Designing a nanobody against a sigma-70 region 4 domain protein

The target is an RNA polymerase sigma-70 region 4 domain-containing protein from Alphaproteobacteria.

Target sequence: MEQSASGPEQERNAAIYVAVMDGATFGQLAEKYGISRVRVKKAYAREREKAWEARRRGESSYRDRPFPADV

Starting nanobody, numbered sequentially along the chain, as is the target: QVQLVETGGGSVQAGDSLTLSCAASERLFRYLDLGWYRQVPGKEREPVAALNSVSGRTNYADSVEGRFTISRDNAKNTMYLRMSSLKPEDTAVYYCAASLGSGSSWSYRYWGQGTQVTVSS

This is the structural model for those sequences.
Amino acid sequence: MEQSASGPEQERNAAIYVAVMDGATFGQLAEKYGISRVRVKKAYAREREKAWEARRRGESSYRDRPFPADV
Amino acid sequence: QVQLVETGGGSVQAGDSLTLSCAASERLFRYLDLGWYRQVPGKEREPVAALNSVSGRTNYADSVEGRFTISRDNAKNTMYLRMSSLKPEDTAVYYCAASLGSGSSWSYRYWGQGTQVTVSS
């Protein structure tokens, strides 16, 4: 348990972000991880903000994931 | 996007064992729900085995239970299907499958290209 804020939580939140970018719903992820839909949405929002900050710093080669397309 | 590559297919005799591997290109591999499917030409693709990313729980088709084992190695980003006591009826193209976001019904979003397994009597 030794990464800075919470290694497993940080990895889960990154997985949530990638899953949403791939079309998963907040409800599906809430069920999968056993947390509330609100907490999933907050995790996605924070990870999206981090991705935006990385793009502004010119780190586009890092895990470049487009925003999810509509159907 | 998650890329999946199967290896280990081939031709064997009835009663033999064979292990399939599925390498993934995703650093969040341990969060993937994982599965193996197979398809005989002219038939629908059918589930063979599944591994839940959170609980580690496994499920098998009745026709393979007791003979096949799904497993994973998170350090190598690789899933396995160990097949023993193979029968001619196990002849098929085997596909690995994965999803980060499935919450129900084991719907898989990413699929490999398939590897042929042929079992002769």

The structures described here are computer models, and every judgement about binding is computed from them rather than measured.

The first variant carries a single mutation, S53R, in the second binding loop (CDR2). It is predicted to be harmful, so the starting design remains the current lead. Ser53 of the binder only grazes the target's Lys32, and with Arg53 the model no longer places the nanobody reliably on this surface. Arginine is much larger than serine and carries the same positive charge as Lys32, so crowding or repulsion there may be the cause.

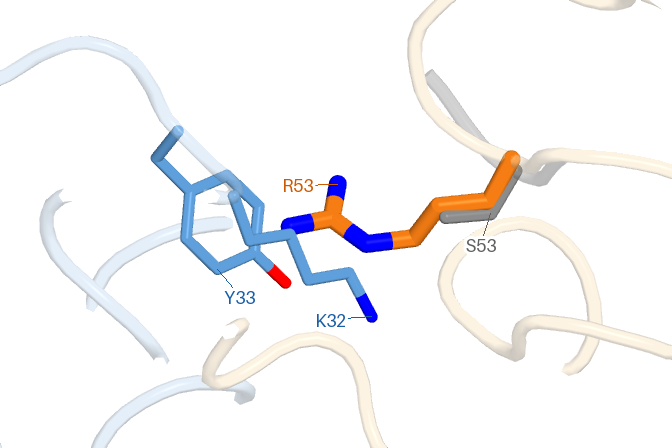
S53R, with the target's Lys32 and Tyr33; the old side chain is gray, the new one orange and the target's residues blue. Each close-up shows one of several predicted models, with close polar atoms joined by dashes; the text follows the consensus of the predictions, so the two can differ.

The next variant combines V54P in CDR2 with G101V and Y110H in the third loop, CDR3. Together they are expected to help, and all three mutations enter the current lead. Pro54 still packs against the target's Lys32 and Tyr33, as Val54 did. At position 101, glycine had only brushed the target, whereas Val101 packs on Ala24 and Leu29. Tyr110 gives up a hydrogen bond to Asp22, and His110 makes no lasting contact in its place. Elsewhere, Arg109 gains a salt bridge with Asp22 and the backbone of Ser53 a hydrogen bond to Lys32, while Tyr31 loses its hydrogen bond to the backbone of Arg12. The added nonpolar surface of valine may contribute, but the three mutations were not separated.

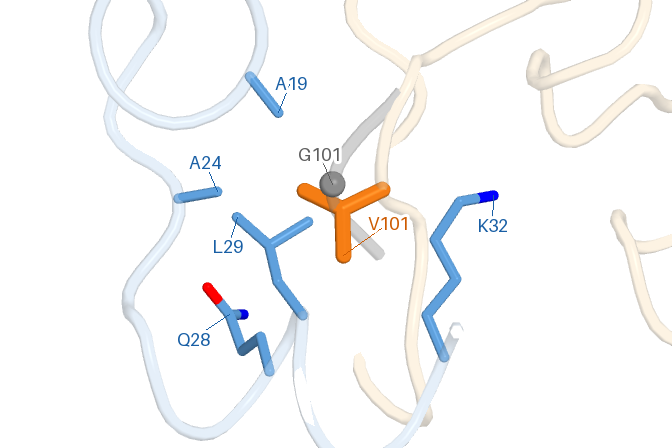
G101V, with the target's Ala19, Ala24, Gln28, Leu29 and Lys32.

Two residues of the first loop, CDR1, change next: L28E and Y31M. The pair ranks far lower than the current lead, which stays as it was. Leu28 had packed on the target's Ala14 and Ala15. Tyr31 had packed on Glu11, Arg12, Ala15 and Tyr33, with its side chain hydrogen-bonded to the backbone of Pro8 and its own backbone bonded to Lys32. In the variant, none of this can be modelled with confidence. A charged glutamate is a poor replacement for leucine beside two alanines, which may explain part of the loss; how much belongs to Met31 is unknown.

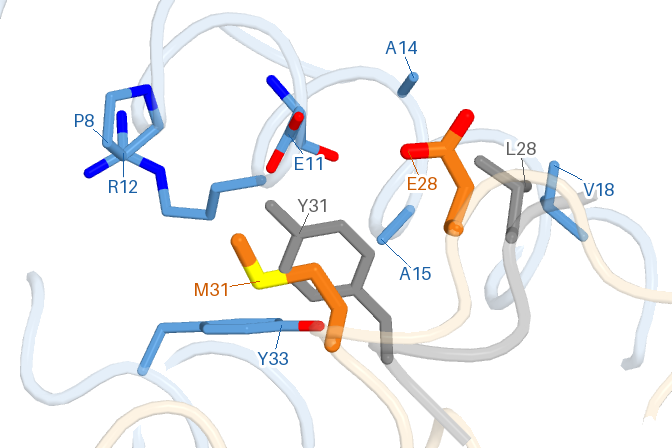
L28E and Y31M, with the target's Pro8, Glu11, Arg12, Ala14, Ala15, Val18 and Tyr33.

A variant with R30T in CDR1 and S53A in CDR2 follows. It ranks higher, and both mutations join the current lead. Arg30 formed a salt bridge with the target's Glu11 in the starting design, but by this stage it made only slight contact, and Thr30 makes no steady one. Ala53 keeps the hydrogen bond to Lys32, which is unsurprising because the binder's backbone makes it, not the side chain. Arg109 loses its salt bridge with Asp22. Nothing in these contacts accounts for the predicted gain, and the two mutations cannot be ranked against each other.

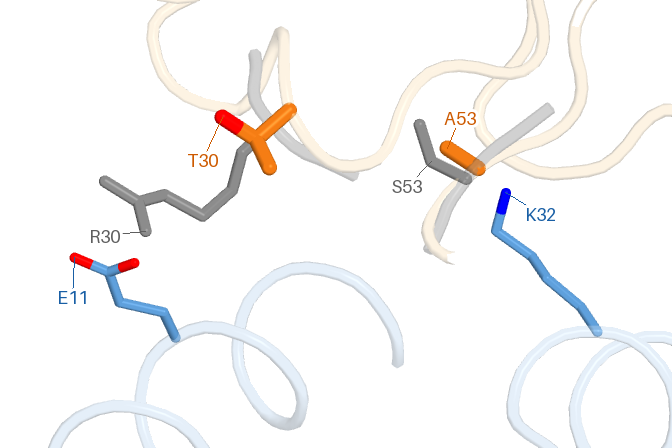
R30T and S53A, with the target's Glu11 and Lys32.

A53D in CDR2 is now paired with V101L in CDR3. A large predicted loss results, and neither mutation is kept. Before the change, Val101 packed on the target's Ala24, Gln28 and Leu29, and the backbone of residue 53 was bonded to Lys32. Afterwards, neither new residue has a dependable position. Negative Asp53 might seem a good match for positive Lys32, so simple charge pairing does not explain the result. Leucine is larger than valine and may fit less well at position 101, but the pair leaves that open.

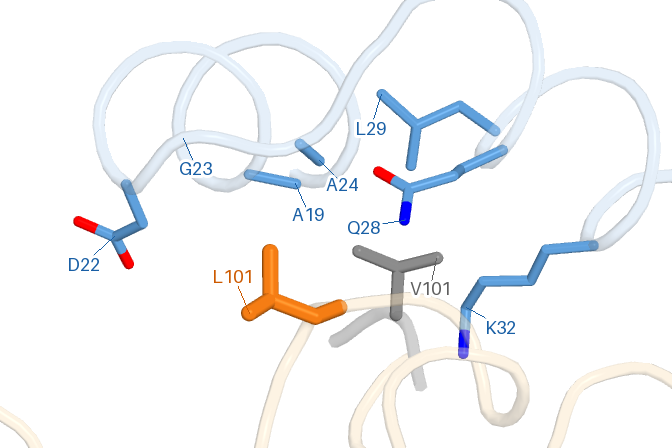
V101L, with the target's Ala19, Asp22, Gly23, Ala24, Gln28, Leu29 and Lys32.

The next variant changes neighbors in CDR1, L32G and D33Y. It is predicted to diminish binding severely, and the current lead is unchanged. Leu32 has only a light contact with the target's Lys32, but Asp33 forms a salt bridge with that lysine. With both residues replaced, the model loses confidence in how the nanobody docks. Tyrosine has no negative charge to offer Lys32, a likely reason for at least some of the loss, though the contribution of Gly32 is not isolated.

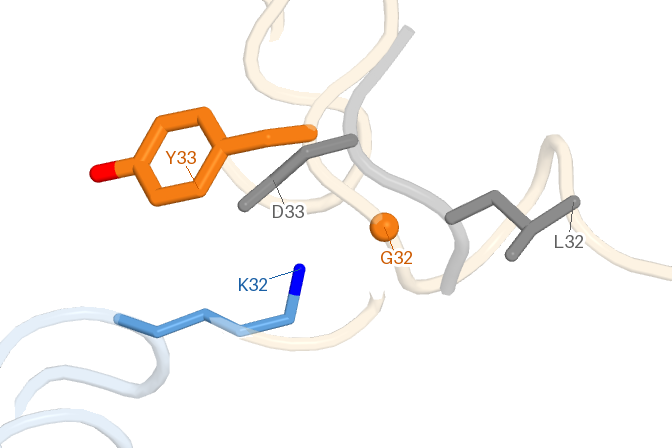
L32G and D33Y, with the target's Lys32.

R109Y, in CDR3, is tested alone. The predicted loss is large, and Arg109 is retained. In the current lead its side chain hydrogen-bonds to the backbone of the target's Asp22 and packs against the same residue. Tyr109 has no trustworthy placement there. Tyrosine lacks arginine's positive charge, which probably matters next to an aspartate.

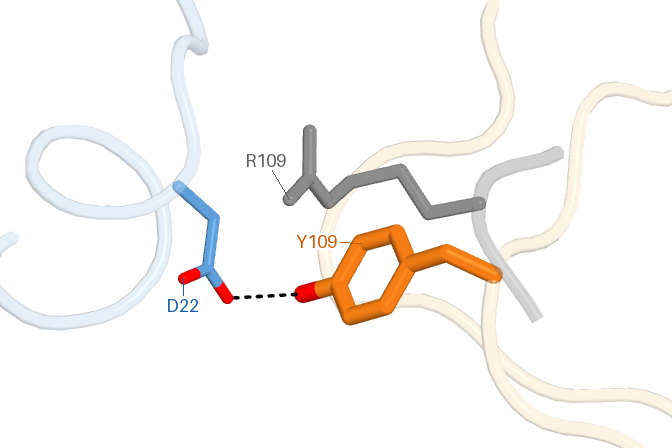
R109Y, with the target's Asp22.

Another single mutation, Y31H, returns to CDR1. It ranks lower than the current lead, so Tyr31 stays. On contacts alone this is puzzling. His31 still packs on the target's Glu11, Arg12, Ala15 and Tyr33, keeps the backbone hydrogen bond to Lys32, and adds side-chain hydrogen bonds to Glu11 and Tyr33. The binder's Thr30 also gains one to Glu11. The listed contacts therefore do not explain the loss; histidine's smaller, more polar ring may simply suit this site less well than tyrosine's.

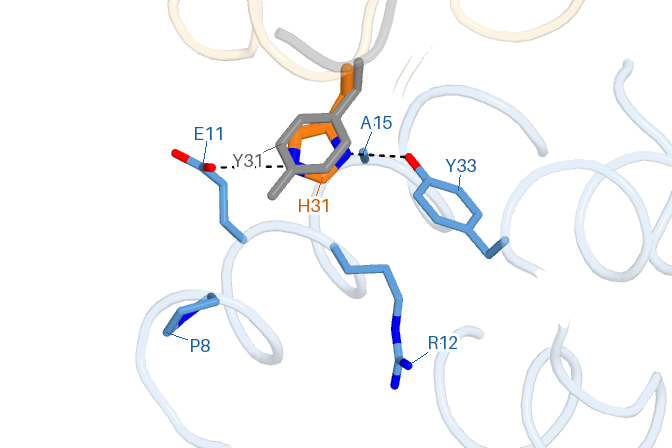
Y31H, with the target's Pro8, Glu11, Arg12, Ala15 and Tyr33.

One variant now touches all three loops, with L28A, P54T and R109Y. It is predicted to be very harmful, and nothing is carried forward. Leu28 had packed on the target's Ala14, Ala15 and Val18, Pro54 on Tyr33, and Arg109 had held Asp22. None of the replacements is placed with confidence. Since R109Y alone already brought a large predicted loss, it could account for this one too, so the variant says little about Ala28 or Thr54.

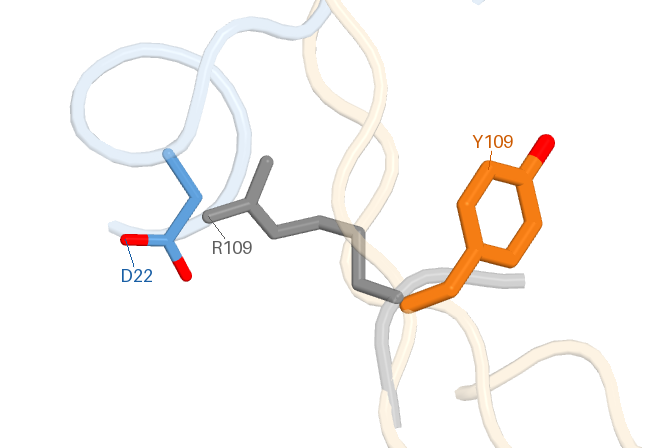
R109Y, with the target's Asp22.

L28Y and D33S in CDR1 are combined with L100V in CDR3. Binding is predicted to suffer badly, and the current lead stands. The old residues supplied packing on the target's Ala14, Ala15 and Val18 from Leu28, a salt bridge to Lys32 from Asp33, and packing on Val18 and Ala19 from Leu100, whose backbone also bonds to Lys32. The model cannot settle where their replacements go. Serine is uncharged and cannot restore the salt bridge, a plausible part of the loss, but the other two mutations may share in it.

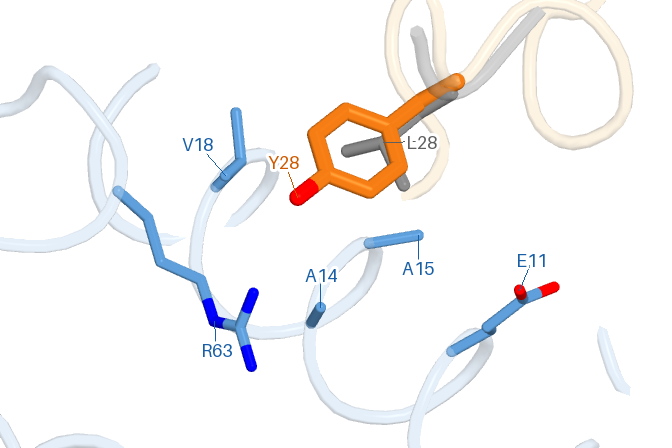
L28Y, with the target's Glu11, Ala14, Ala15, Val18 and Arg63.

Y31I replaces the CDR1 tyrosine on its own. This single mutation is expected to hurt binding greatly, and it is rejected. Tyr31 packs on the target's Glu11, Arg12, Ala15 and Tyr33, and its backbone bonds to Lys32; with Ile31 that arrangement is no longer modelled reliably. Isoleucine is nonpolar but has no aromatic ring, which suggests that greasiness alone is not enough here.

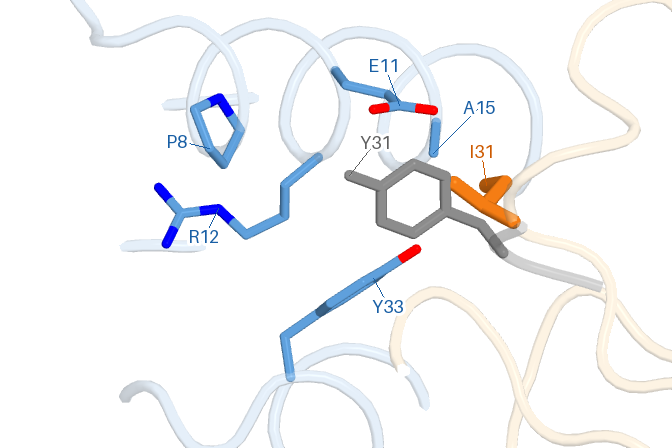
Y31I, with the target's Pro8, Glu11, Arg12, Ala15 and Tyr33.

The CDR3 arginine is next cut back to a stub by R109A. The variant ranks far lower, and the current lead keeps Arg109. Ala109 makes no steady contact with the target, so both the hydrogen bond to the backbone of Asp22 and the packing on that residue disappear. Val101 also stops packing on Leu29. Alanine is too short and has no charge to replace what arginine provided, the most likely reason for the loss.

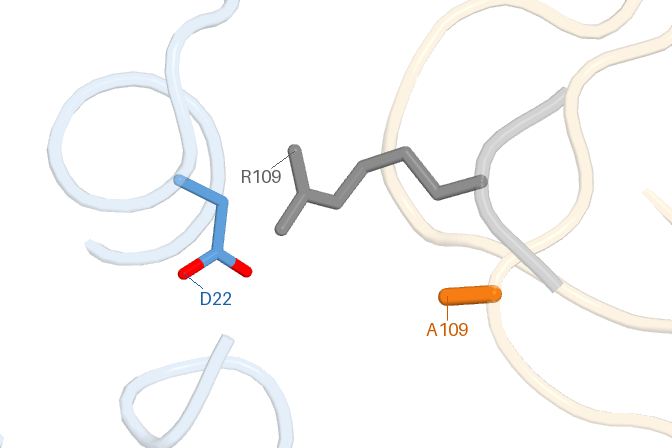
R109A, with the target's Asp22.

L28V in CDR1 and L100W in CDR3 are then introduced together. The pair carries a large predicted loss, and neither is adopted. Leu28 packs on the target's Ala14, Ala15 and Val18, and Leu100 on Val18 and Ala19, so both mutations alter neighboring nonpolar contacts. The variant has no dependable pose. Valine is shorter than leucine and tryptophan much larger, but this result cannot say which change does the damage.

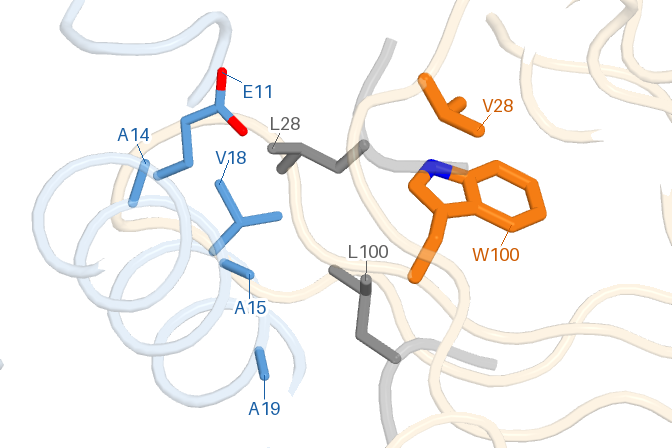
L28V and L100W, with the target's Glu11, Ala14, Ala15, Val18 and Ala19.

L100W is now made alone, with Leu28 left in place. It is predicted to boost binding, and Trp100 enters the current lead. The new side chain packs on the target's Val18 and Ala19, as leucine did, and also reaches Asp22; the backbone hydrogen bond to Lys32 survives. In exchange, the backbone of Ala53 loses its bond to Lys32, and Arg109 no longer packs on Asp22. Tryptophan's broad nonpolar surface probably outweighs these losses. The comparison also casts suspicion on L28V in the preceding pair.

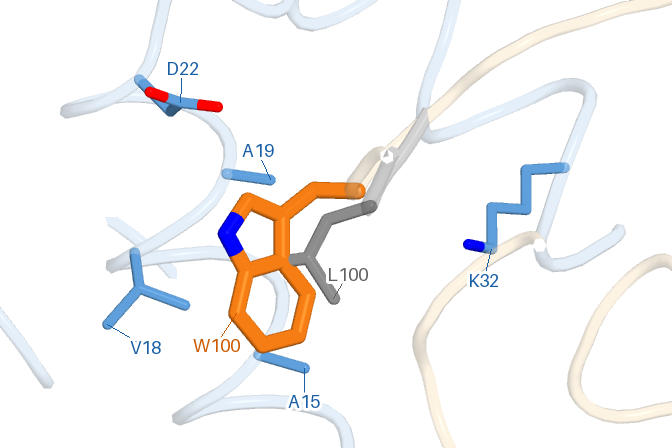
L100W, with the target's Ala15, Val18, Ala19, Asp22 and Lys32.

Three contact residues change at once in Y31L, D33E and W100N. The variant is predicted to be much worse, and all three mutations are dropped. Tyr31 and Trp100 had supplied packing, and Asp33 the salt bridge to the target's Lys32; no reliable pose remains. Glu33 keeps the negative charge, so loss of charge cannot be blamed at that position. Asparagine is small and polar where tryptophan had covered Val18 and Ala19, one possible contributor among the three.

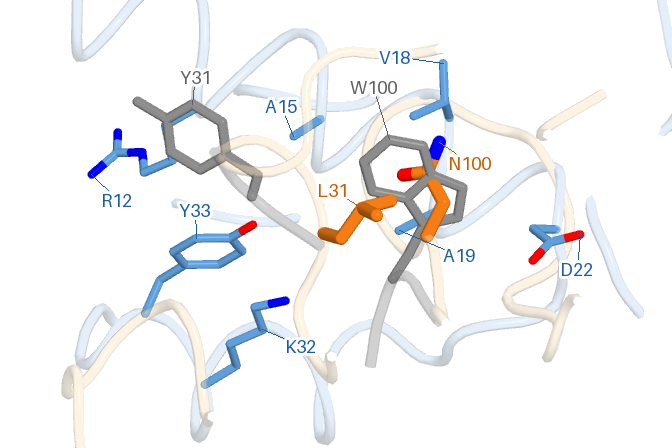
Y31L and W100N, with the target's Arg12, Ala15, Val18, Ala19, Asp22, Lys32 and Tyr33.

A gentler-looking set follows: L28I, Y31F and H110Y. It nevertheless brings a large predicted loss, and the current lead is unchanged. Ile28 packs on the target's Ala14 and Ala15, where Leu28 had packed on Ala14 and Val18. Phe31 keeps the packing and the backbone bond to Lys32 but loses the side-chain hydrogen bond to the backbone of Pro8. Tyr110 preserves the hydrogen bond to Asp22 that His110 makes in the current lead. Arg109 regains a salt bridge with Asp22 and the backbone of Ala53 its bond to Lys32, while Val101 stops packing on Ala24. Phenylalanine's missing hydroxyl may matter, but so modest a change in contacts does not fully explain so large a loss.

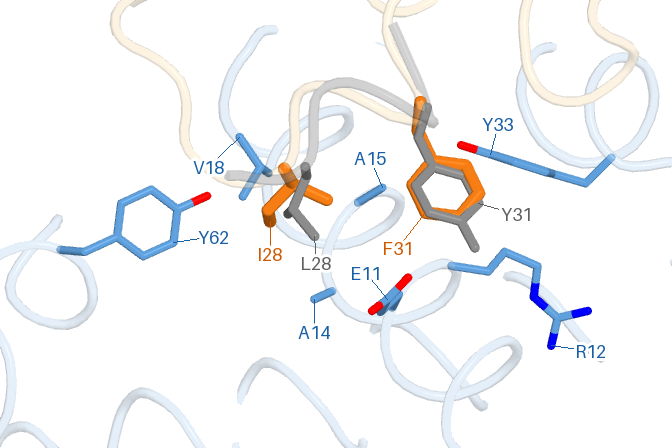
L28I and Y31F, with the target's Glu11, Arg12, Ala14, Ala15, Val18, Tyr33 and Tyr62.

The last variant combines L28P and L32V in CDR1 with A53G in CDR2. It is expected to hurt strongly, and none of it is kept. Leu28 had packed on the target's Ala14 and Val18, while Leu32 and Ala53 each had only a marginal contact with Lys32. All three replacements lack a confident placement. Losing leucine's nonpolar reach at position 28 is a reasonable suspect, but the set does not isolate it.

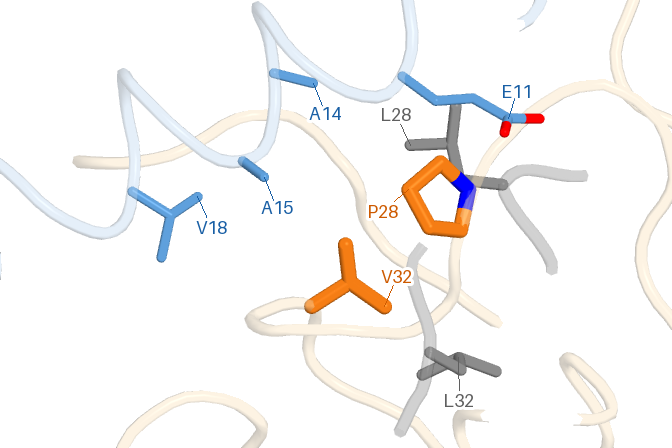
L28P and L32V, with the target's Glu11, Ala14, Ala15 and Val18.

The best design overall is therefore the one that gained L100W, which also carries R30T, S53A, V54P, G101V and Y110H. It ranks far above the starting nanobody, although its modelled interface inspires only moderate confidence.

Final nanobody: QVQLVETGGGSVQAGDSLTLSCAASERLFTYLDLGWYRQVPGKEREPVAALNAPSGRTNYADSVEGRFTISRDNAKNTMYLRMSSLKPEDTAVYYCAASWVSGSSWSYRHWGQGTQVTVSS

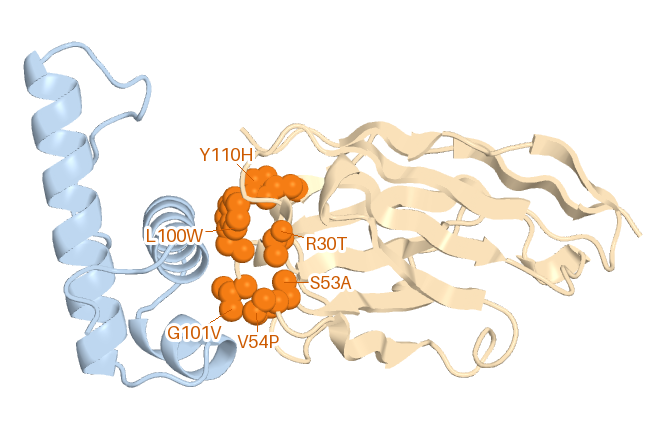
The whole final complex, with the target pale blue, the binder pale orange and the side chains that differ from the start shown as orange spheres.

For this target, the predictions favor a nanobody that covers the nonpolar patch around Ala14, Ala15, Val18 and Ala19 while answering the charged residues at its edges. The clearest lessons come from single mutations. Position 31 favors tyrosine: histidine and isoleucine each ranked lower alone, and methionine, leucine and phenylalanine appeared only in losing combinations. Position 109 favors arginine, which engages Asp22; both tyrosine and alanine brought large predicted losses. Position 100 favors a broad nonpolar side chain, with tryptophan ahead of leucine.

Other preferences are less certain. Leucine at 28 and aspartate at 33 look worth keeping, since every variant that replaced either fell far behind, but always alongside other mutations. At 33, negative charge alone may not be enough, as glutamate did not rescue its variant. Valine at 101 arrived in a favorable set, and the larger leucine in a poor one. Position 53 seems to suit a small residue such as alanine and to disfavor arginine facing Lys32, though small size is no guarantee, because glycine was part of a losing set. Proline at 54, threonine at 30 and histidine at 110 are compatible with the best design, but their separate effects remain unknown. Above all, the predictions advise against giving up the tyrosine at 31 or the arginine at 109.